User: The target is the Required for excision 1-B domain-containing protein of Leptobrachium leishanense: MPCDVHVDNDFRQLIQRFYELQTERVEAYRLFDEGHHAYLKSGPHYDFIQYRQLVHEITKAFNGINKELIQMKDRLREVYDRSDLSEHLEKMQEMEKEKLELTARLQIAKQNSQDHPNQEDYKEEVQILKHK

The starting design is a 72-residue minibinder: NSSSSSLSKLLEKLVESVKKLASKTKDPEEILEVVEEALEEIYEEAGGEISPEDLRRLRHVAIYIRLSWVAQ

Computed backbone of the complex, before any changes:
């Protein structure tokens, strides 16, 4: 069926774009971590202005990725009749929300640990959050 | 130490401001602007009374709130 061949090609392109977005997400997390590390190294005169600029760019990147994923969820359900895959994307987005929240909590814990180097509670919190 | 009570009040103000405005909009970019405006307002109201450590904590919490809304 000619329609089946065209739909399969469009579907393959959607799946390829999904993996490209995951690659962009991994790179954004790497840059976020590197930028916070550089911010911590700029102490005791912490360069928060430069770090905040990085955070703005990271926020825009995650927002753009989320908007594309929402469009993909709608297309999977409405165009390809694949509500099963749309549900998997929904679950993935919830997991990414948790990971992003944990990343921010880890950054707070790292700042606390650097501010109080003799308090083992802060060092323990960093290790706990790192392994989640 | 005595500033921990002040930090708690500032955090409550930040959370309340975001919660109030978030009830009016679902747009993540509007929420990001609200969090930054609330933080700037807190800086101005408590300028000389916020320790550098508490200020760093407030700034990180503001980032956390912004990222939480983006992740929805």
């Amino acid at each position: 069926m000619p329609c089946d061949v065209h739909v399969d090609n469009d579907f393959r392109q959607l799946i390829q774009r999904f993996y490209e977005l995951q690659t962009e997400r991994v790179e954004a997390y790497r840059l976020f971590d590197e930028g916070h590390h550089a911010y911590l190294k700029s102490g005791p005169h912490y360069d928060f202005i430069q770090y905040r600029q990085l955070v703005h760019e990271i926020t825009k990147a995650f927002n753009g990725i989320n908007k594309e994923l929402i469009q993909m969820k709608d297309r999977l359900r409405e165009v390809y009749d694949r509500s099963d895959l749309s549900e998997h994307l929904e679950k993935m987005q919830e997991m990414e929300k948790e990971k992003l929240e944990l990343t921010a909590r880890l950054q707070i814990a790292k700042q606390n640990s650097q501010d109080h180097p003799n308090q083992e509670d802060y060092k323990e919190e960093v290790q706990i959050l790192k392994h989640k | 130490n005595s500033s921990s009570s002040s930090l708690s009040k500032l955090l409550e103000k930040l959370v309340e401001s975001v919660k109030k405005l978030a009830s009016k909009t679902k747009d993540p970019e509007e929420i990001l602007e609200v969090v930054e405006e609330a933080l700037e307002e807190i800086y101005e109201e408590a300028g000389g009374e916020i320790s550098p450590e508490d200020l760093r904590r407030l700034r990180h919490v503001a980032i956390y709130i912004r990222l939480s809304w983006v992740a929805q």

What is the site like?

Reply: It is mostly helical, with aromatic and aliphatic target residues such as F48, Y51, V55 and L100 among polar ones such as R52, H56 and D115. All structures and binding effects here are predictions, not measurements, and may be mistaken.

User: Call the best design so far the template. Does the P28A, H60L, Q72N mutant show enhanced affinity over it?

Reply: No, predicted affinity is diminished. The mutations sit in helix 2, helix 3 and the tail, respectively. Neither design docks reliably, so contacts cannot explain the drop.

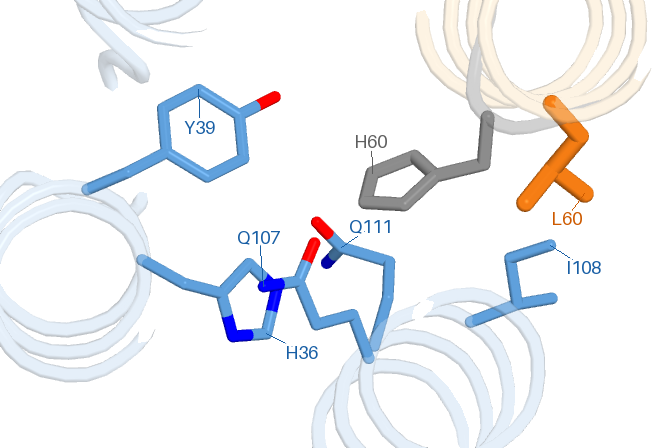
H60L, old side chain gray and new orange, with target H36, Y39 and Q111 in blue. Here and below, any dashes link polar atoms that lie close in one sampled model; only those that persist from model to model count as bonds in the text.

User: Is the V70A mutant a stronger or weaker binder?

Reply: Weaker, by prediction. Alanine trims a nonpolar side chain on helix 3, but the binder's placement remains too uncertain to say what is lost.

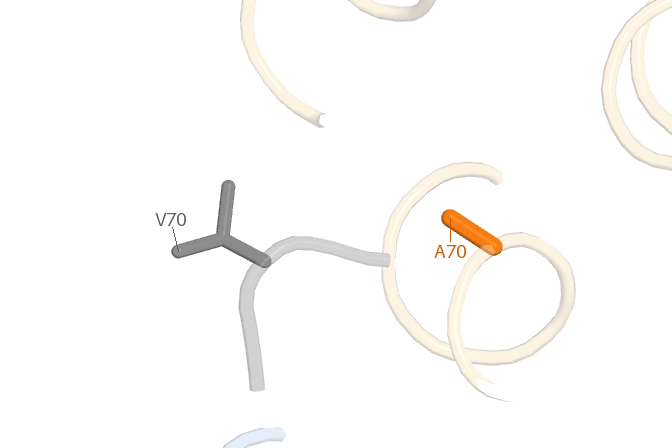
V70A, with the old binder laid onto the new pose.

User: How does R56S compare with the template?

Reply: It is predicted to fall short. Helix 3 loses a positive charge, again with no dependable pose to interpret. The starting design remains the template.

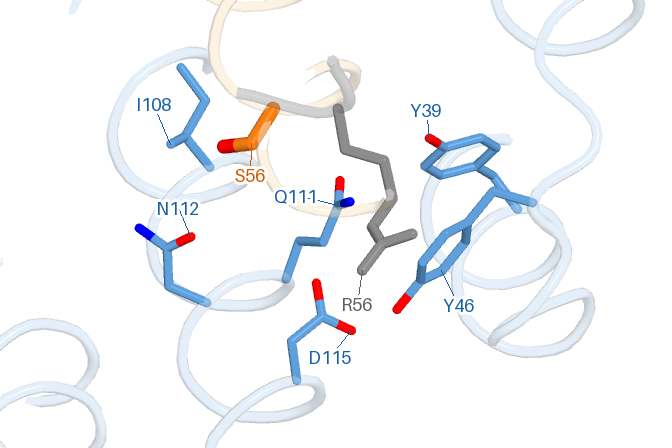
R56S with target Y46, N112 and D115.

User: True or false: with I50L, E53S and V61I, the binder no longer binds as well.

Reply: False; it is predicted to bind better, and becomes the template. A credible pose emerges, with helix 3's S53 against target D115 and I61 grazing target I108, while loop residue L50 makes no lasting contact. Removing a glutamate near an aspartate may relieve repulsion, though no mutation is isolated.

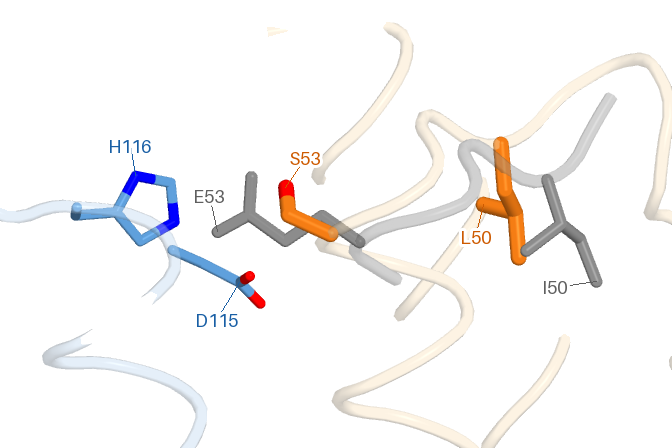
E53S and I50L with target D115 and H116.

User: Is binding worse or better with H60L, I63L and V70L?

Reply: Far worse in the model, with no reliable pose. All lie on helix 3. In the template, H60 hydrogen-bonds to target H36, I63 meets target Y51 and V55, and V70 rests against target T59, F62 and N63. Disturbing any of these could be responsible.

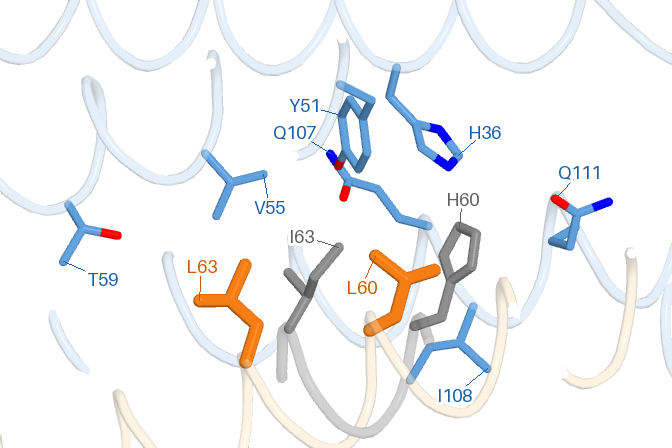
H60L and I63L, laid onto the template's pose, with target H36, Y51 and V55.

User: How does the E36I, S53A, R59L mutant fare?

Reply: It is predicted to fare far worse, and its docking becomes uncertain. The template's E36, on helix 2, forms a salt bridge with target R52, while S53 and R59 touch target D115 and F48, respectively. Isoleucine cannot keep that bridge, which may be part of the cost.

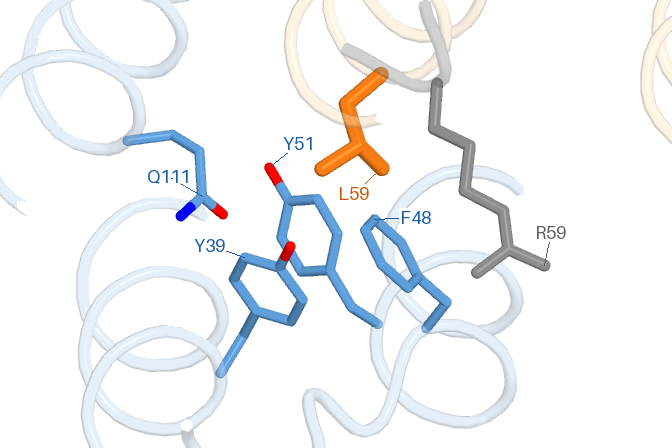
R59L, laid onto the template's pose, with target Y39, F48 and Y51.

User: Does H60L alone enhance affinity?

Reply: No, computed affinity is greatly diminished, and the pose no longer holds. Besides bonding to target H36, the binder's H60 nestles against target Y39, Q107, I108 and Q111. Leucine's side chain cannot hydrogen-bond, and in this template nothing appears to compensate.

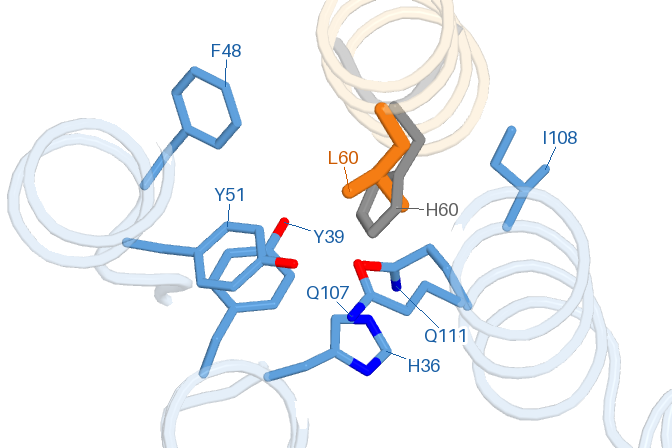
H60L with target H36, Y39, Q107 and Q111.

User: Is A71L stronger or weaker?

Reply: Neither; it is predicted to be about on par, so A71 stays. At the end of helix 3, leucine trades alanine's contact with target K97 for target L100. Binder L67 gains target T59, but binder R57 loses its hydrogen bond to target Y122, so the changes may cancel.

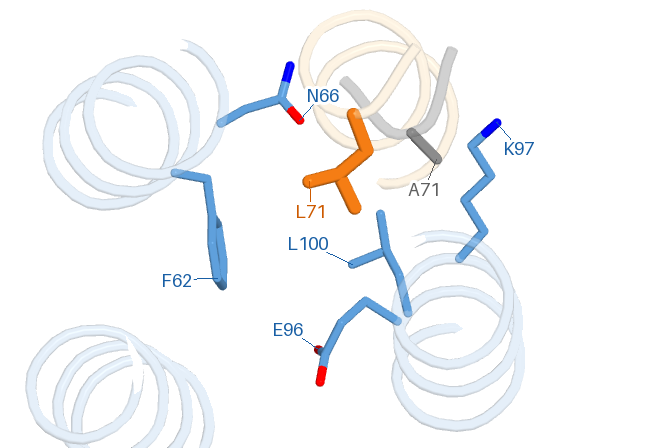
A71L with target F62, K97 and L100.

User: How does the H60L, I63L, S68I mutant compare?

Reply: It outperforms the template in the predictions, and all three mutations carry forward. L60 gives up the bond to target H36 and lies against target Y51 and Q111. L63 keeps target Y51 and V55 and adds F48 and R52. Further along helix 3, where S68 has no stable partner, I68 reaches target L100 and E101. Binder Y64 also gains packing against target F32 and a hydrogen bond to target Y51.

Since H60L does badly alone, and alongside I63L and V70L, I68 plausibly provides a hydrophobic anchor that lets the leucines fit. No mutant tests S68I alone, however.

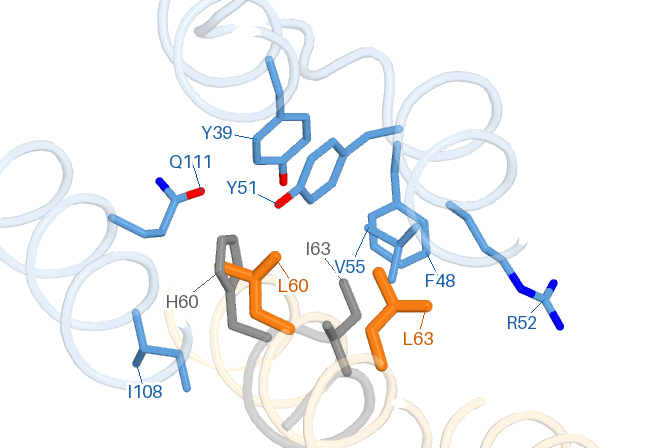
H60L and I63L with target F48, Y51, V55 and Q111.

User: True or false: R66M with Q72N weakens binding.

Reply: False; modelled binding improves, and both are kept. On helix 3, R66's hydrogen bond to target H56 gives way to M66 packing against target T59, whose methyl group may suit methionine. N72 touches target K97, as Q72 does. Their separate contributions are unknown.

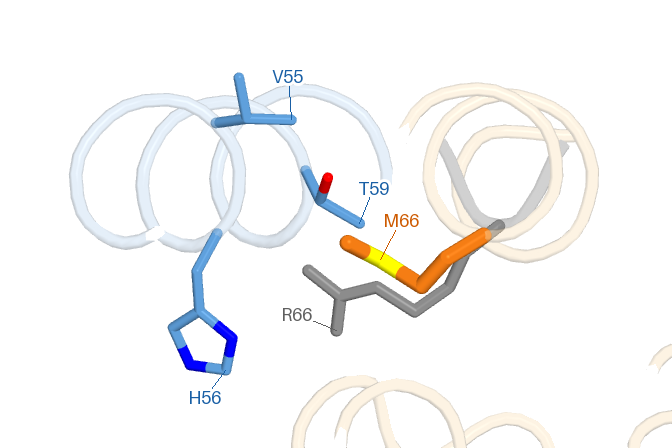
R66M with target V55, H56 and T59.

User: Is binding worse or better with E29A, L63F and I68A?

Reply: Far worse, as computed, with no trustworthy placement. The alanines remove side chains that touch the target: E29 at H56, and I68 at L100 and E101. Phenylalanine may also crowd the space L63 fills among target F48, Y51, R52 and V55.

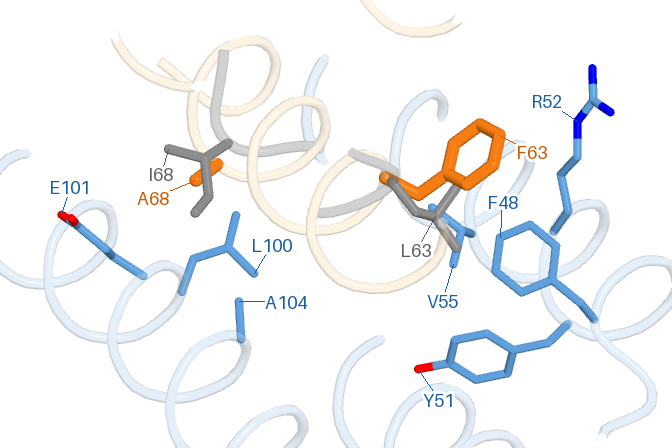
L63F and I68A with target F48, Y51, L100 and E101.

User: How does K24E fare?

Reply: About equally in the predictions, and it is not kept. Neither side chain at this helix 1 position steadily touches the target, which probably explains why reversing the charge matters little.

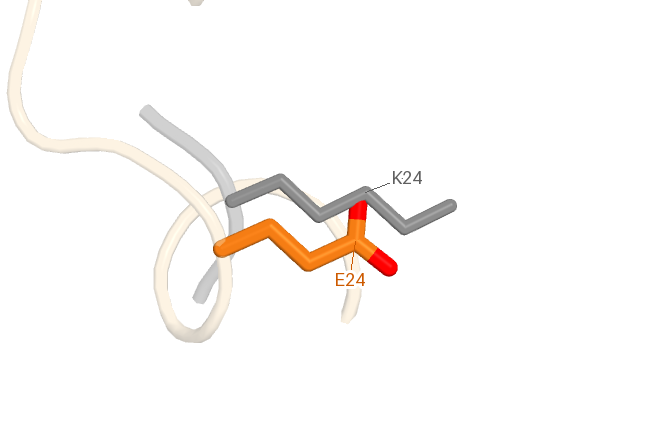
K24E, with no target residue near enough to draw.

User: Does the R59I, L63S, L67S mutant show enhanced affinity?

Reply: No, expected affinity falls sharply, and the binder has no settled pose. In the template, R59 and L63 both lean on target F48, while L67 covers target F32, T59 and L100. Small, polar serines probably leave this hydrophobic surface poorly filled, though R59I may contribute.

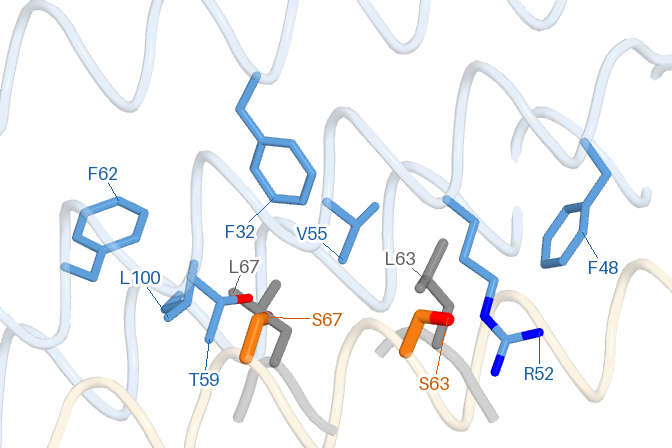
L67S and L63S with target F32, F48, V55 and L100.

User: Is V70L alone stronger or weaker?

Reply: Stronger, by prediction, and it joins the template. L70 keeps valine's contact with target T59 and makes a backbone hydrogen bond to target N63. On helix 2, E29 gains a salt bridge with target K60 and E36 a hydrogen bond to target H56, suggesting a subtle reseating. A mutation from a losing combination can thus help in another background.

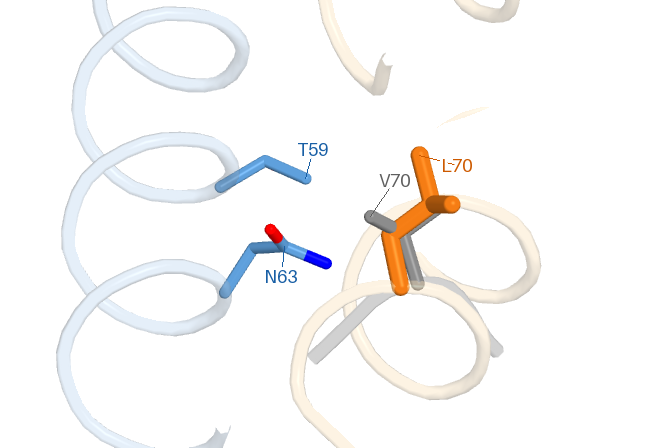
V70L with target T59 and N63.

User: How does P28A alone compare?

Reply: Its predicted affinity falls short, so P28 stays. Proline sits against target N63, which alanine only brushes, and binder R57 loses a hydrogen bond to target N112. The rigid ring may supply both packing and shape early in helix 2.

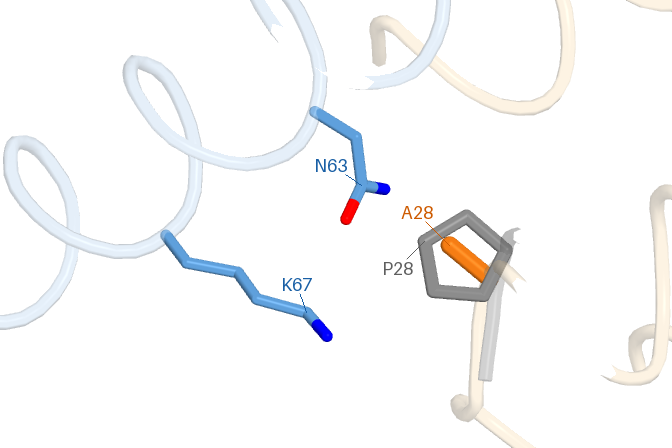
P28A with target N63 and K67.

User: True or false: with L32I, R57T and I61E, the binder no longer binds as well.

Reply: False; it is expected to bind better, and the mutations are retained. I32, on helix 2, preserves contact with target H56 and T59, and T57 preserves the hydrogen bond to target N112. E61 lies against target I108, which I61 only skims, presumably using its side-chain carbons. Binder L60 also reaches I108, and binder S53 hydrogen-bonds to target H116. Helix 3 may sit more snugly, but no single mutation can take the credit.

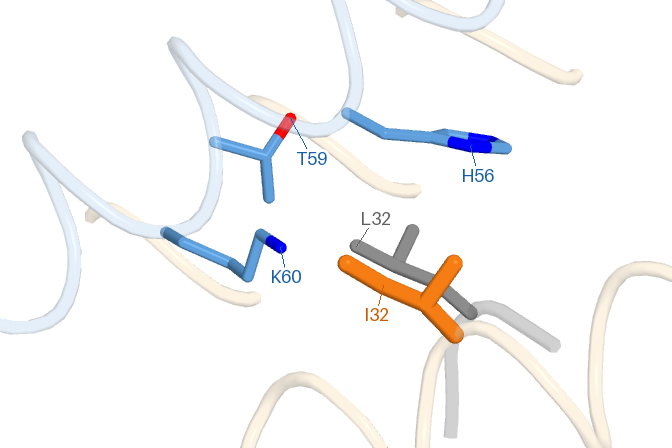
L32I with target H56, T59 and K60.

User: Which design is best overall?

Reply: That mutant, which has a confidently modelled interface and is predicted to bind far better than the start. It carries L32I, I50L, E53S, R57T, H60L, V61E, I63L, R66M, S68I, V70L and Q72N.

Its sequence is: NSSSSSLSKLLEKLVESVKKLASKTKDPEEIIEVVEEALEEIYEEAGGELSPSDLRTLRLEALYIMLIWLAN

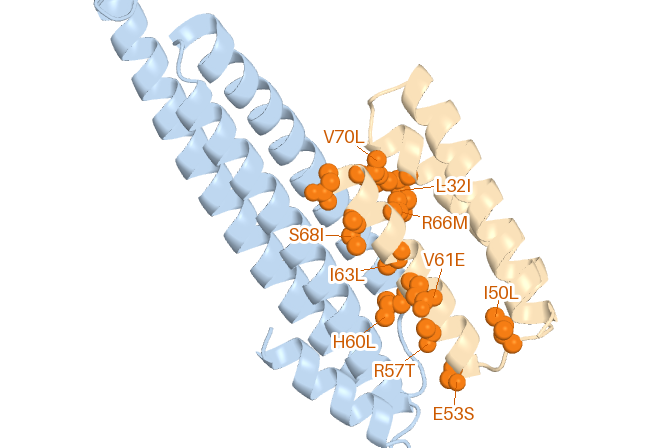
The final complex, target pale blue and binder pale orange, with side chains that differ from the start as orange spheres.

User: What does this target want from a binder?

Reply: The predictions favor a hydrophobic face on helix 3: leucines at 60 and 63 against target F48 and its neighbors, L67 and I68 against target L100, and L70 against target T59. Amid these, Y64 offers an aromatic ring and hydrogen bonds to target Y51 and Q107.

At the edges they favor polar partners: small hydroxyl-bearing S53 and T57 for target H116 and N112, positive R56 for target D115, and acidic E29, E36 and E40 for target K60 and R52. P28 and I32 add packing from helix 2.

They disfavor alanine at 28, combinations that shrink the hydrophobic side chains at 63, 67 or 68, and making 36, 53 and 59 nonpolar together. Leucine at 60 depends on its neighbors, and is favored here only alongside L63 and I68.